# Shaping a minibinder against L-rhamnose mutarotase

We began with a 65-residue minibinder, built from a helix, strands and loops, for which the prediction found no reliable way to sit on its target. That target was L-rhamnose mutarotase from Halobacteria, possibly just one domain of it.

The target sequence: MVTEDTDHDRIAMIQHLDPDRVDDYLEAHENVPEAVSEQMRASGVETFELFVEDDLSIGYLEVADFERFTEEYSDNPECEAWEREVGEYKRSGVETDDAEIPTMDHVWSLKDATE

The starting binder: SPRMLRAVIELRDKDGEVVASIRVESDDPEEFEELIKRRYGYAKFLAMQYGPYTVDSITVRLEEN

Modelled complex:
């Protein structure tokens, strides 16, 4: 039996890149540190896909508990160092009143379309 | 409610201005402490997702009454 993943959070995160640094962002992701991917797996991330078009980066993830993941990831100094590196390639921040990660609404899932 | 515990996690830029905030509320002290911990981790993650130098510090402010 395949693992049934009915409680995973499905998150699509939106990042805006510095238009002059998109190639640097892409190049950095050719060699993501193993410590970062190990932390993601340890924190229950099952899927993490990154898509880029022009200066828009979209990260899609499936994770058992998104808040737990964010806590554990942000406490890992190797992940902090990695995020600081790739953060140099992002456009300067956009203020938000709600302190929410810029995400997209999840509107439909083939996995959920079984009945 | 006079028994509701409240805190605000504030993300600030280098000039000390709040650029984002997260509110935490609970009437159970153990739950409140756990929520602050989880939401603080979320705030650190959020700070990582913004571009360079957007968030300089993260503070937790307990609210009275």
């Amino acid at each position: 039996m395949v693992t049934e993943d009915t409680d995973h959070d499905r998150i699509a995160m939106i990042q805006h890149l510095d238009p002059d640094r998109v190639d640097d962002y892409l190049e950095a992701h050719e060699n993501v540190p193993e410590a970062v991917s190990e932390q993601m797996r340890a924190s229950g991330v099952e899927t993490f896909e990154l898509f880029v078009e022009d200066d828009l980066s979209i990260g899609y993830l499936e994770v058992a508990d998104f808040e737990r993941f964010t806590e554990e990831y942000s406490d890992n100094p190797e992940c902090e160092a990695w995020e600081r590196e790739v953060g140099e390639y992002k456009r300067s921040g956009v203020e938000t009143d709600d302190a929410e990660i810029p995400t997209m609404d999840h509107v439909w899932s083939l996995k959920d379309a079984t009945e | 409610s006079p028994r509701m515990l409240r805190a605000v996690i504030e993300l600030r830029d280098k000039d000390g201005e709040v650029v984002a905030s997260i509110r935490v509320e609970s009437d159970d002290p153990e739950e409140f402490e756990e929520l602050i911990k989880r939401r603080y981790g979320y705030a650190k993650f959020l700070a990582m997702q913004y571009g360079p130098y957007t968030v300089d510090s993260i503070t937790v402010r307990l609210e009275e009454n």

Every structure and verdict here came from a computed view of the interface, and none from the bench. At each step, a script made changes to the binder in the template, meaning the best design so far.

## The helix and its neighboring loops

Step 1 was S21M+R39K+K44N, and binding-wise, the variant was predicted to be impaired. One change lay in a loop and two in the helix. Neither design docked convincingly, so contacts could not explain the drop, and the start remained the template.

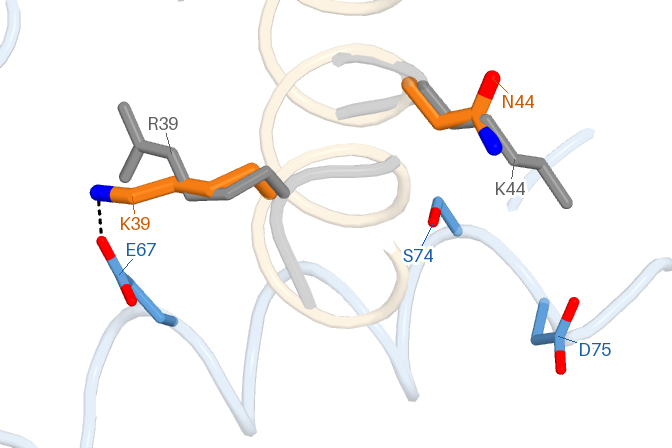
R39K+K44N near target E67, S74 and D75, with old side chains in gray, new ones in orange and target residues in blue. Dashes in these pictures mark polar contacts in a single prediction; the text counts only contacts that most of the models share.

Step 2, V19S+Y50R+G51H, gave a modelled complex likely no tighter or looser than the template's. Polar side chains at the helix end and in two loops left the binder without a settled position, and were dropped.

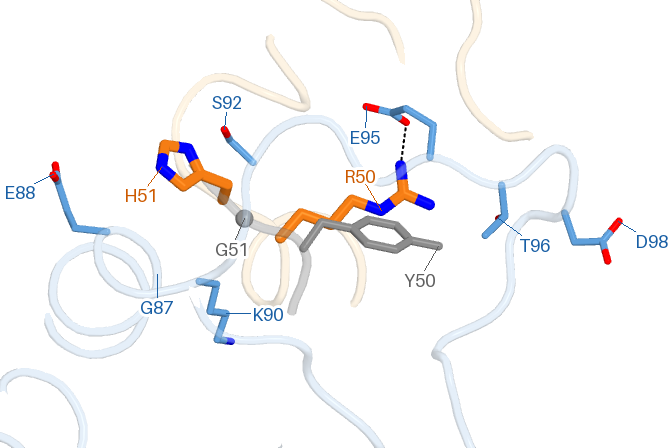
Y50R+G51H near target G87, E88, K90, S92, E95, T96 and D98.

In step 3, the E34R variant's affinity was estimated to be close to the template's. Reversing this charge on the helix produced no dependable placement, so the template stood.

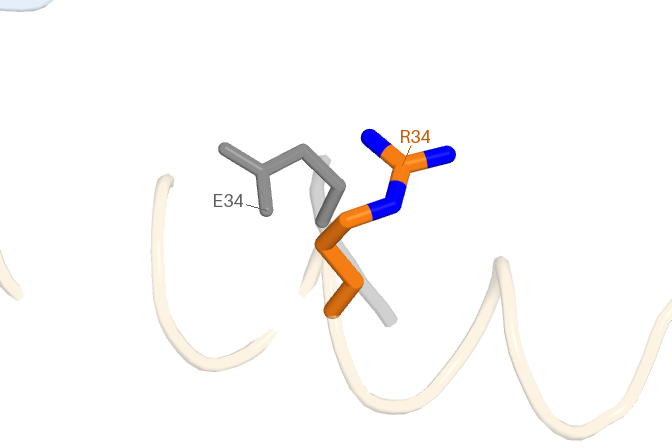
E34R, with no target residue close enough to draw.

In step 4, the binder bearing K44R was predicted to stick about as well as the template. Arginine preserved the positive charge on the helix, the docking stayed uncertain, and the change was set aside.

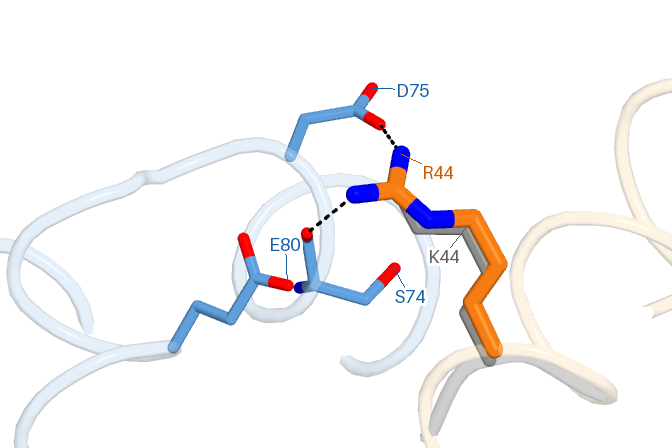
K44R near target S74, D75 and E80.

So here was the deal with step 5, V19R+R38H+M48R+P52S: it was expected to bind worse. The changes touched the helix and two loops, but without a trustworthy complex none could be singled out. None was kept.

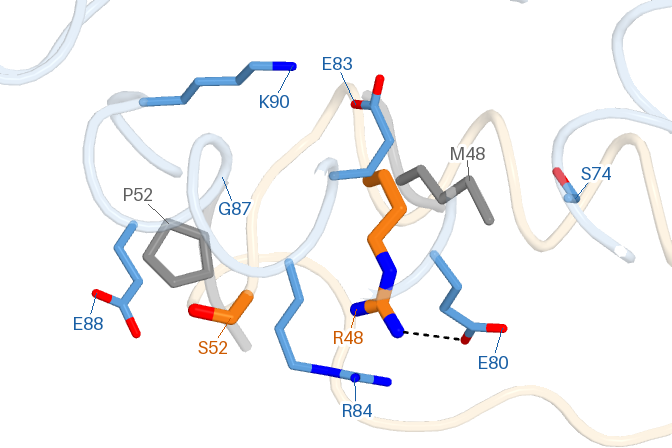
M48R+P52S near target S74, E80, E83, R84, G87, E88 and K90.

The predicted consequence of step 6, A20E+G41L+Q49P+Y50F, was weakened binding. Proline can disrupt a helix, which made Q49P a suspect, although no reliable contacts were available to support that guess. The template stayed.

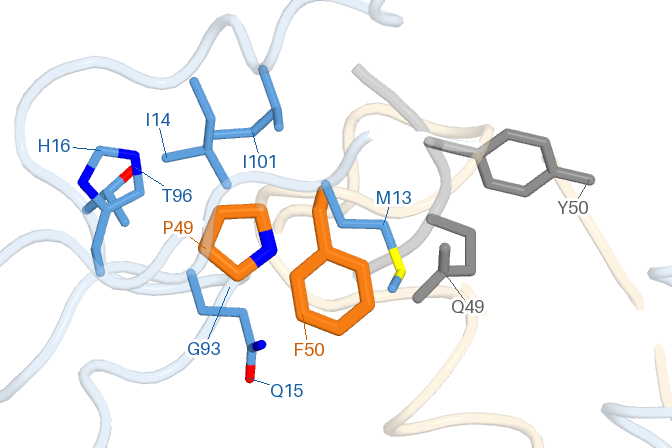
Q49P+Y50F near target M13, I14, Q15, H16, G93, T96 and I101, with the old binder laid onto the new pose.

## The face of the helix

Step 7 was L46M, and predicted binding was greatly improved. The binder now took up a definite position, with its M46 resting against target E100 and I101. Methionine is longer than leucine and unbranched, so it plausibly fitted this target loop where leucine could not. This became the template.

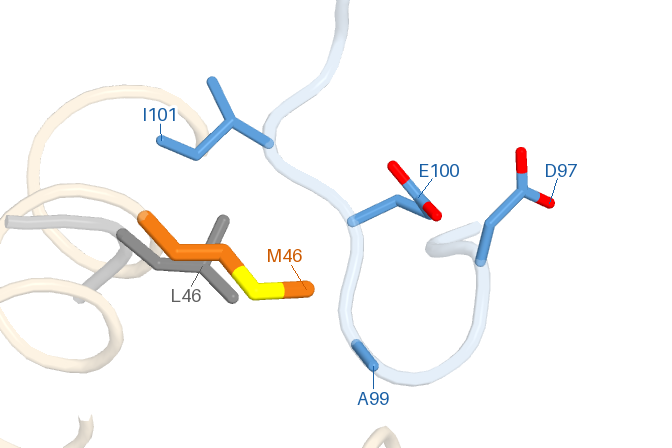
L46M near target D97, A99, E100 and I101.

Step 8, S21Q+K37L+R38E+M46F, gave a complex predicted to be far looser than the template's, and it was discarded. In the template, binder S21 had no steady partner, K37 grazed target E71, and R38 formed a salt bridge with target D65 while leaning on target R68. The variant lost its clear placement. A reversed charge beside an aspartate, or a rigid ring replacing methionine, could each have been responsible.

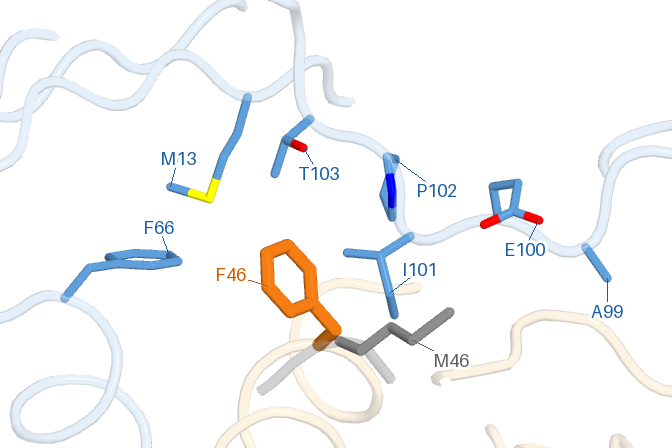
M46F near target M13, F66 and the stretch from A99 to T103.

In step 9, the affinity of Y42F+Q49K+Y53Q was estimated to be far below the template's. Binder Y42 had lain against target T70 and I101. Binder Q49 had touched target M13 and P102 and hydrogen-bonded to target Q15, with a backbone bond to target K90. Binder Y53 had bonded to target E88 and touched target S92. With all three replaced, the docking became unreliable, perhaps because several polar groups changed together. The template was unchanged.

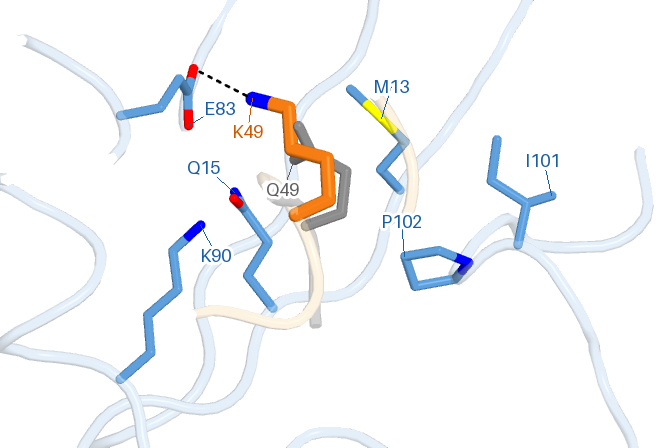
Q49K near target M13, Q15, E83, K90, I101 and P102.

In step 10, the binder bearing S21N+R38Y+Y50E+Y53I was predicted to stick much worse, and was dropped. No credible arrangement survived. Gone were binder R38's salt bridge, Y53's hydrogen bond, and the Y50 ring that had covered target V94, T96 and P102. Glutamate seemed a poor match for that largely nonpolar patch, though it was never tested alone.

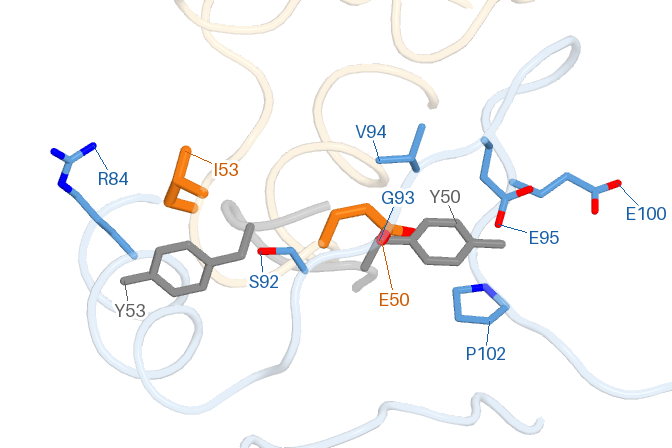
Y50E+Y53I near target R84, S92, G93, V94, E95, E100 and P102.

Step 11 brought back K44R, and here was the deal: it was expected to bind worse than the template. Like lysine, arginine touched target S74 and hydrogen-bonded to its backbone, and it even added a salt bridge to target D75. Elsewhere, however, binder Q49 lost contact with target P102. The larger side chain may have nudged the helix, so that an exposed charge pair came at the cost of fit. Lysine stayed.

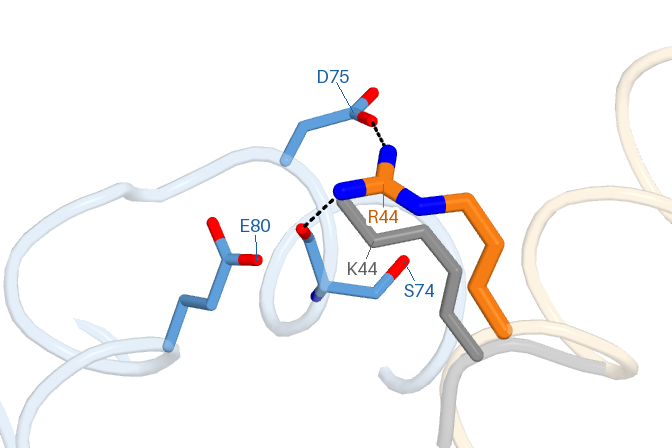
K44R near target S74, D75 and E80.

The computed consequence of step 12, K44L+M46A+Q49N, was severely weakened binding, and the template stood. Leucine could not supply lysine's hydrogen bond to target S74, alanine offered little surface to target E100 and I101, and asparagine shortened the reach toward target M13 and P102. Any of these might explain why the binder no longer settled.

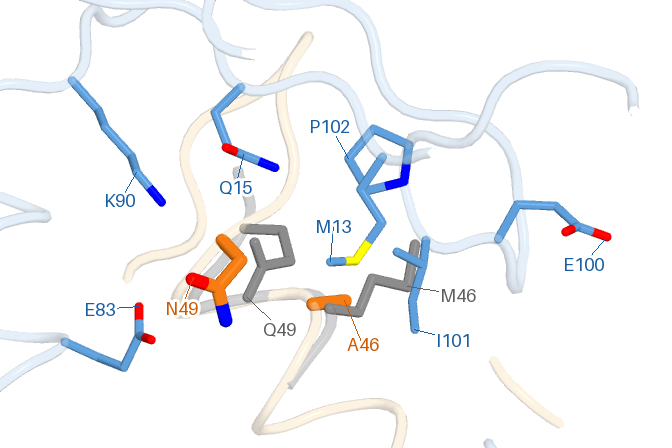
M46A+Q49N near target M13, Q15, E83, K90, E100, I101 and P102, with the variant laid onto the earlier design's pose.

## The flanking loops and strand

Step 13 was I22P+E34R+Y53Q+I58V, and binding-wise, the model judged it improved. Binder P22 reached target A99, where isoleucine had had no steady partner. E34R removed a negative charge near target E71, without forming a lasting contact. Binder Q53 gave up tyrosine's hold on target E88 and lay against target R91 and S92, while strand position 58 stayed out of contact.

Elsewhere, binder A20 met target A99, binder Y42 hydrogen-bonded to target E100, and binder K44 paired with target E80, although binder R39 lost its salt bridge to target E67. Less repulsion and a better seated loop were both plausible reasons. No single change could claim the gain, and all four entered the template.

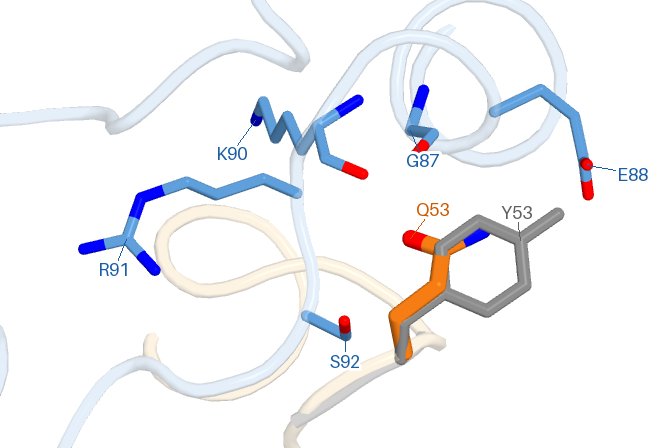
Y53Q near target G87, E88, K90, R91 and S92.

Step 14, T54V, gave a modelled complex likely no different in strength from the template's. Valine and threonine have similar shapes, and both rested on target V94. Binder K44 lost its close fit to target S74, and binder Y50 lost a hydrogen bond to the backbone of target E100. The change was not adopted.

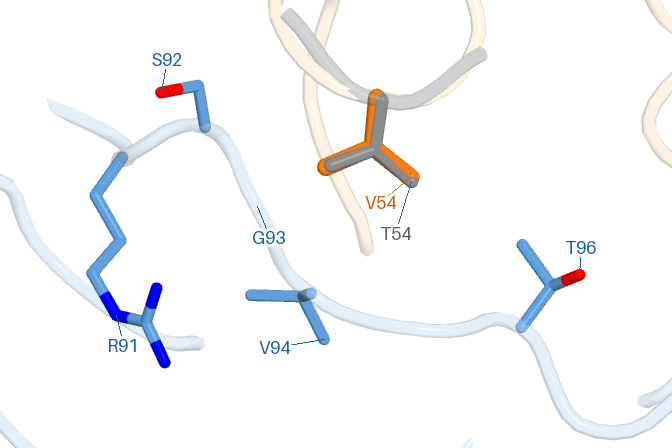
T54V near target R91, S92, G93, V94 and T96.

In step 15, the affinity of S21T+T54V+S57T was estimated to be higher than the template's. Binder V54 again met target V94, neither new threonine held the target, and binder Y50 lost hydrogen bonds to the backbone of target D97 and E100. The contacts did not explain the gain. Since T54V alone had been neutral, one or both threonines probably contributed, perhaps by steadying the binder's own fold. All three were carried forward.

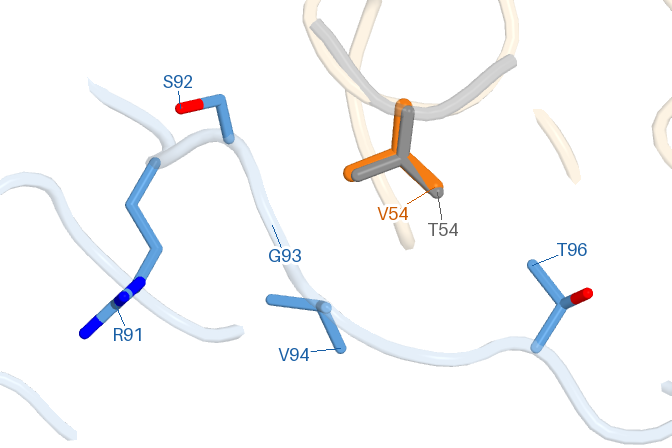
T54V, shown with target R91, S92, G93, V94 and T96.

In step 16, the binder bearing Q53P was predicted to stick far worse, and was rejected. Glutamine had rested on target S92, and with proline the whole placement became doubtful. Tyrosine and glutamine had both supported docking here, so proline's constraint on the loop backbone was a reasonable explanation.

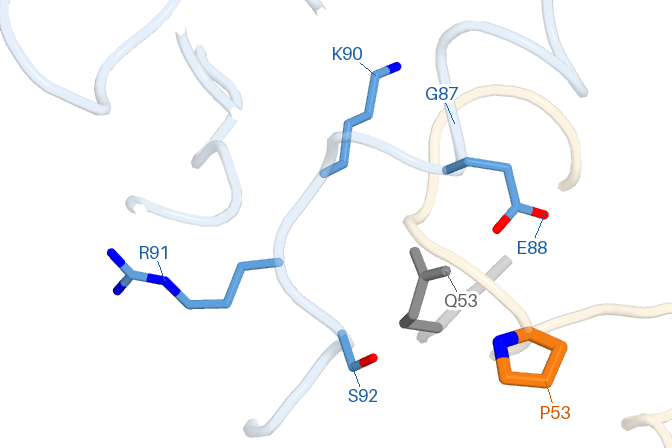
Q53P near target G87, E88, K90, R91 and S92.

## The helix and the surfaces around it

Here was the deal with step 17, L11I+R39K+M48L: it was expected to bind much worse. Binder L11, on a strand, had only brushed target A99, and binder R39 had hydrogen-bonded to that residue's backbone. Binder M48 had spread across target Y73, S74, E80 and E83, with a backbone bond to target K90. These conservative swaps left no convincing complex, possibly because lysine and leucine fell short of the original reach. The template stayed.

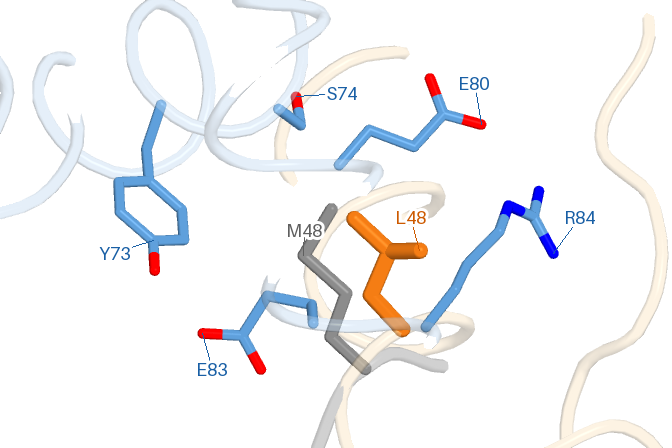
M48L near target Y73, S74, E80, E83 and R84.

The predicted consequence of step 18, P22R+R39M+F45I+V54A, was sharply weakened binding, in a different pose. Binder F45 had nestled among target M13, F66, F69, T70, Y73 and I101, whereas isoleucine reached only T70 and Y73. Binder A54 lost target V94, and binder M39 traded the bond to target A99 for contact with target T103. Binder R22 gained a salt bridge to target E100 and a backbone hydrogen bond with target I101, in place of proline's contact with target A99. These gains apparently could not offset the losses, and nothing was kept.

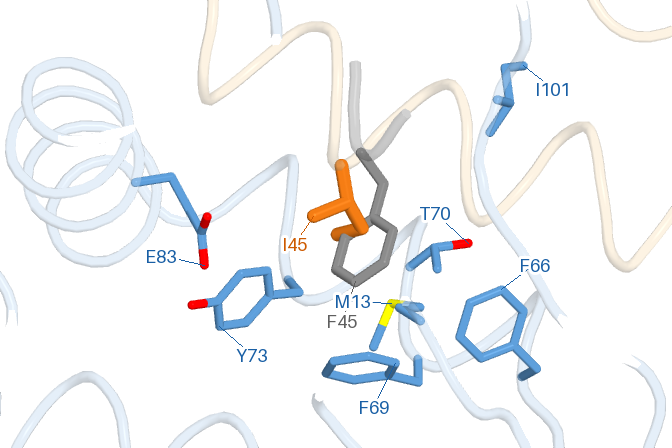
F45I near target M13, F66, F69, T70, Y73, E83 and I101.

Step 19 was Q49N alone, and predicted binding was impaired. Asparagine kept the hydrogen bond to target Q15, but exchanged glutamine's contacts with target M13 and P102 for target I101 and a backbone bond to target K90. Binder V19 and Y42 gained contacts, while binder F45 lost target F66. The shorter side chain seemed to preserve the polar link while fitting less well, so glutamine stayed.

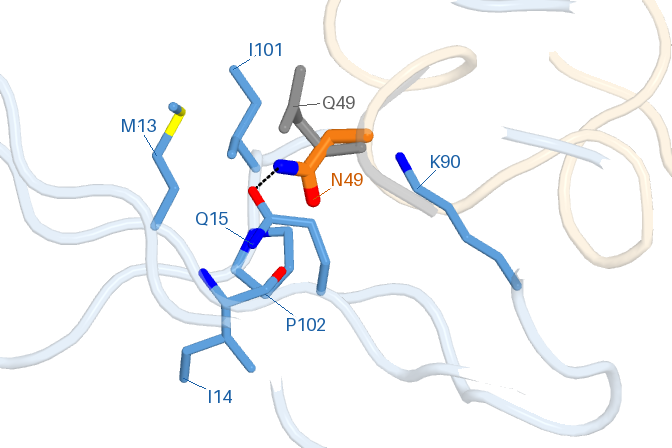
Q49N near target M13, I14, Q15, K90, I101 and P102.

## What the target asked of a binder

The best design came from step 15 and carried S21T+I22P+E34R+L46M+Y53Q+T54V+S57T+I58V. It was predicted to bind far better than the start, with a confidently modelled interface.

Its sequence: SPRMLRAVIELRDKDGEVVATPRVESDDPEEFERLIKRRYGYAKFMAMQYGPQVVDTVTVRLEEN

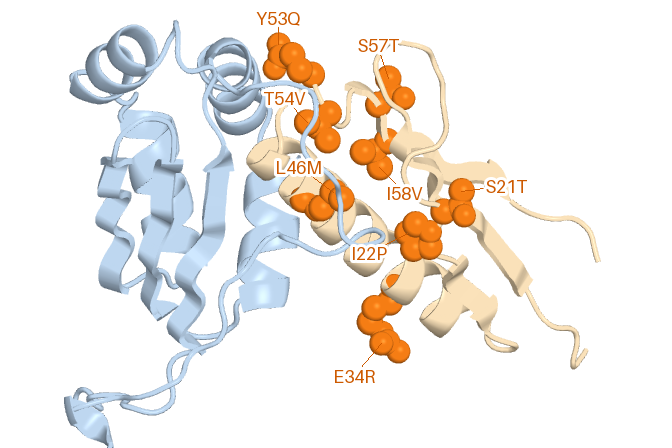
The whole final complex, with the target pale blue, the binder pale orange and the side chains that differ from the start as orange spheres.

The predictions favored a helix with a broad nonpolar face. The clearest preference was methionine at binder position 46, which ended up against target T96, A99, E100 and I101. Around it, the favored design kept an aromatic F45 in the target's hydrophobic patch, a flexible M48 beside target Y73, and a Y50 ring over target V94, T96 and P102, though none of those three was tested alone.

Among the polar positions, the predictions preferred glutamine to asparagine at binder 49, facing target Q15, and lysine to arginine at binder 44, near target S74 and E80. Binder R38, R39 and Y42 supplied further links to target E67, A99 and E100. In the loops, binder P22 met target A99 and binder Q53 met target S92, while either threonine or valine served at binder 54.

The predictions argued against proline at binder 53 and, less directly, against trimming the helix's large side chains or placing acids at binder 38 and 50. They favored close fit across the helix face over an extra salt bridge at its edge.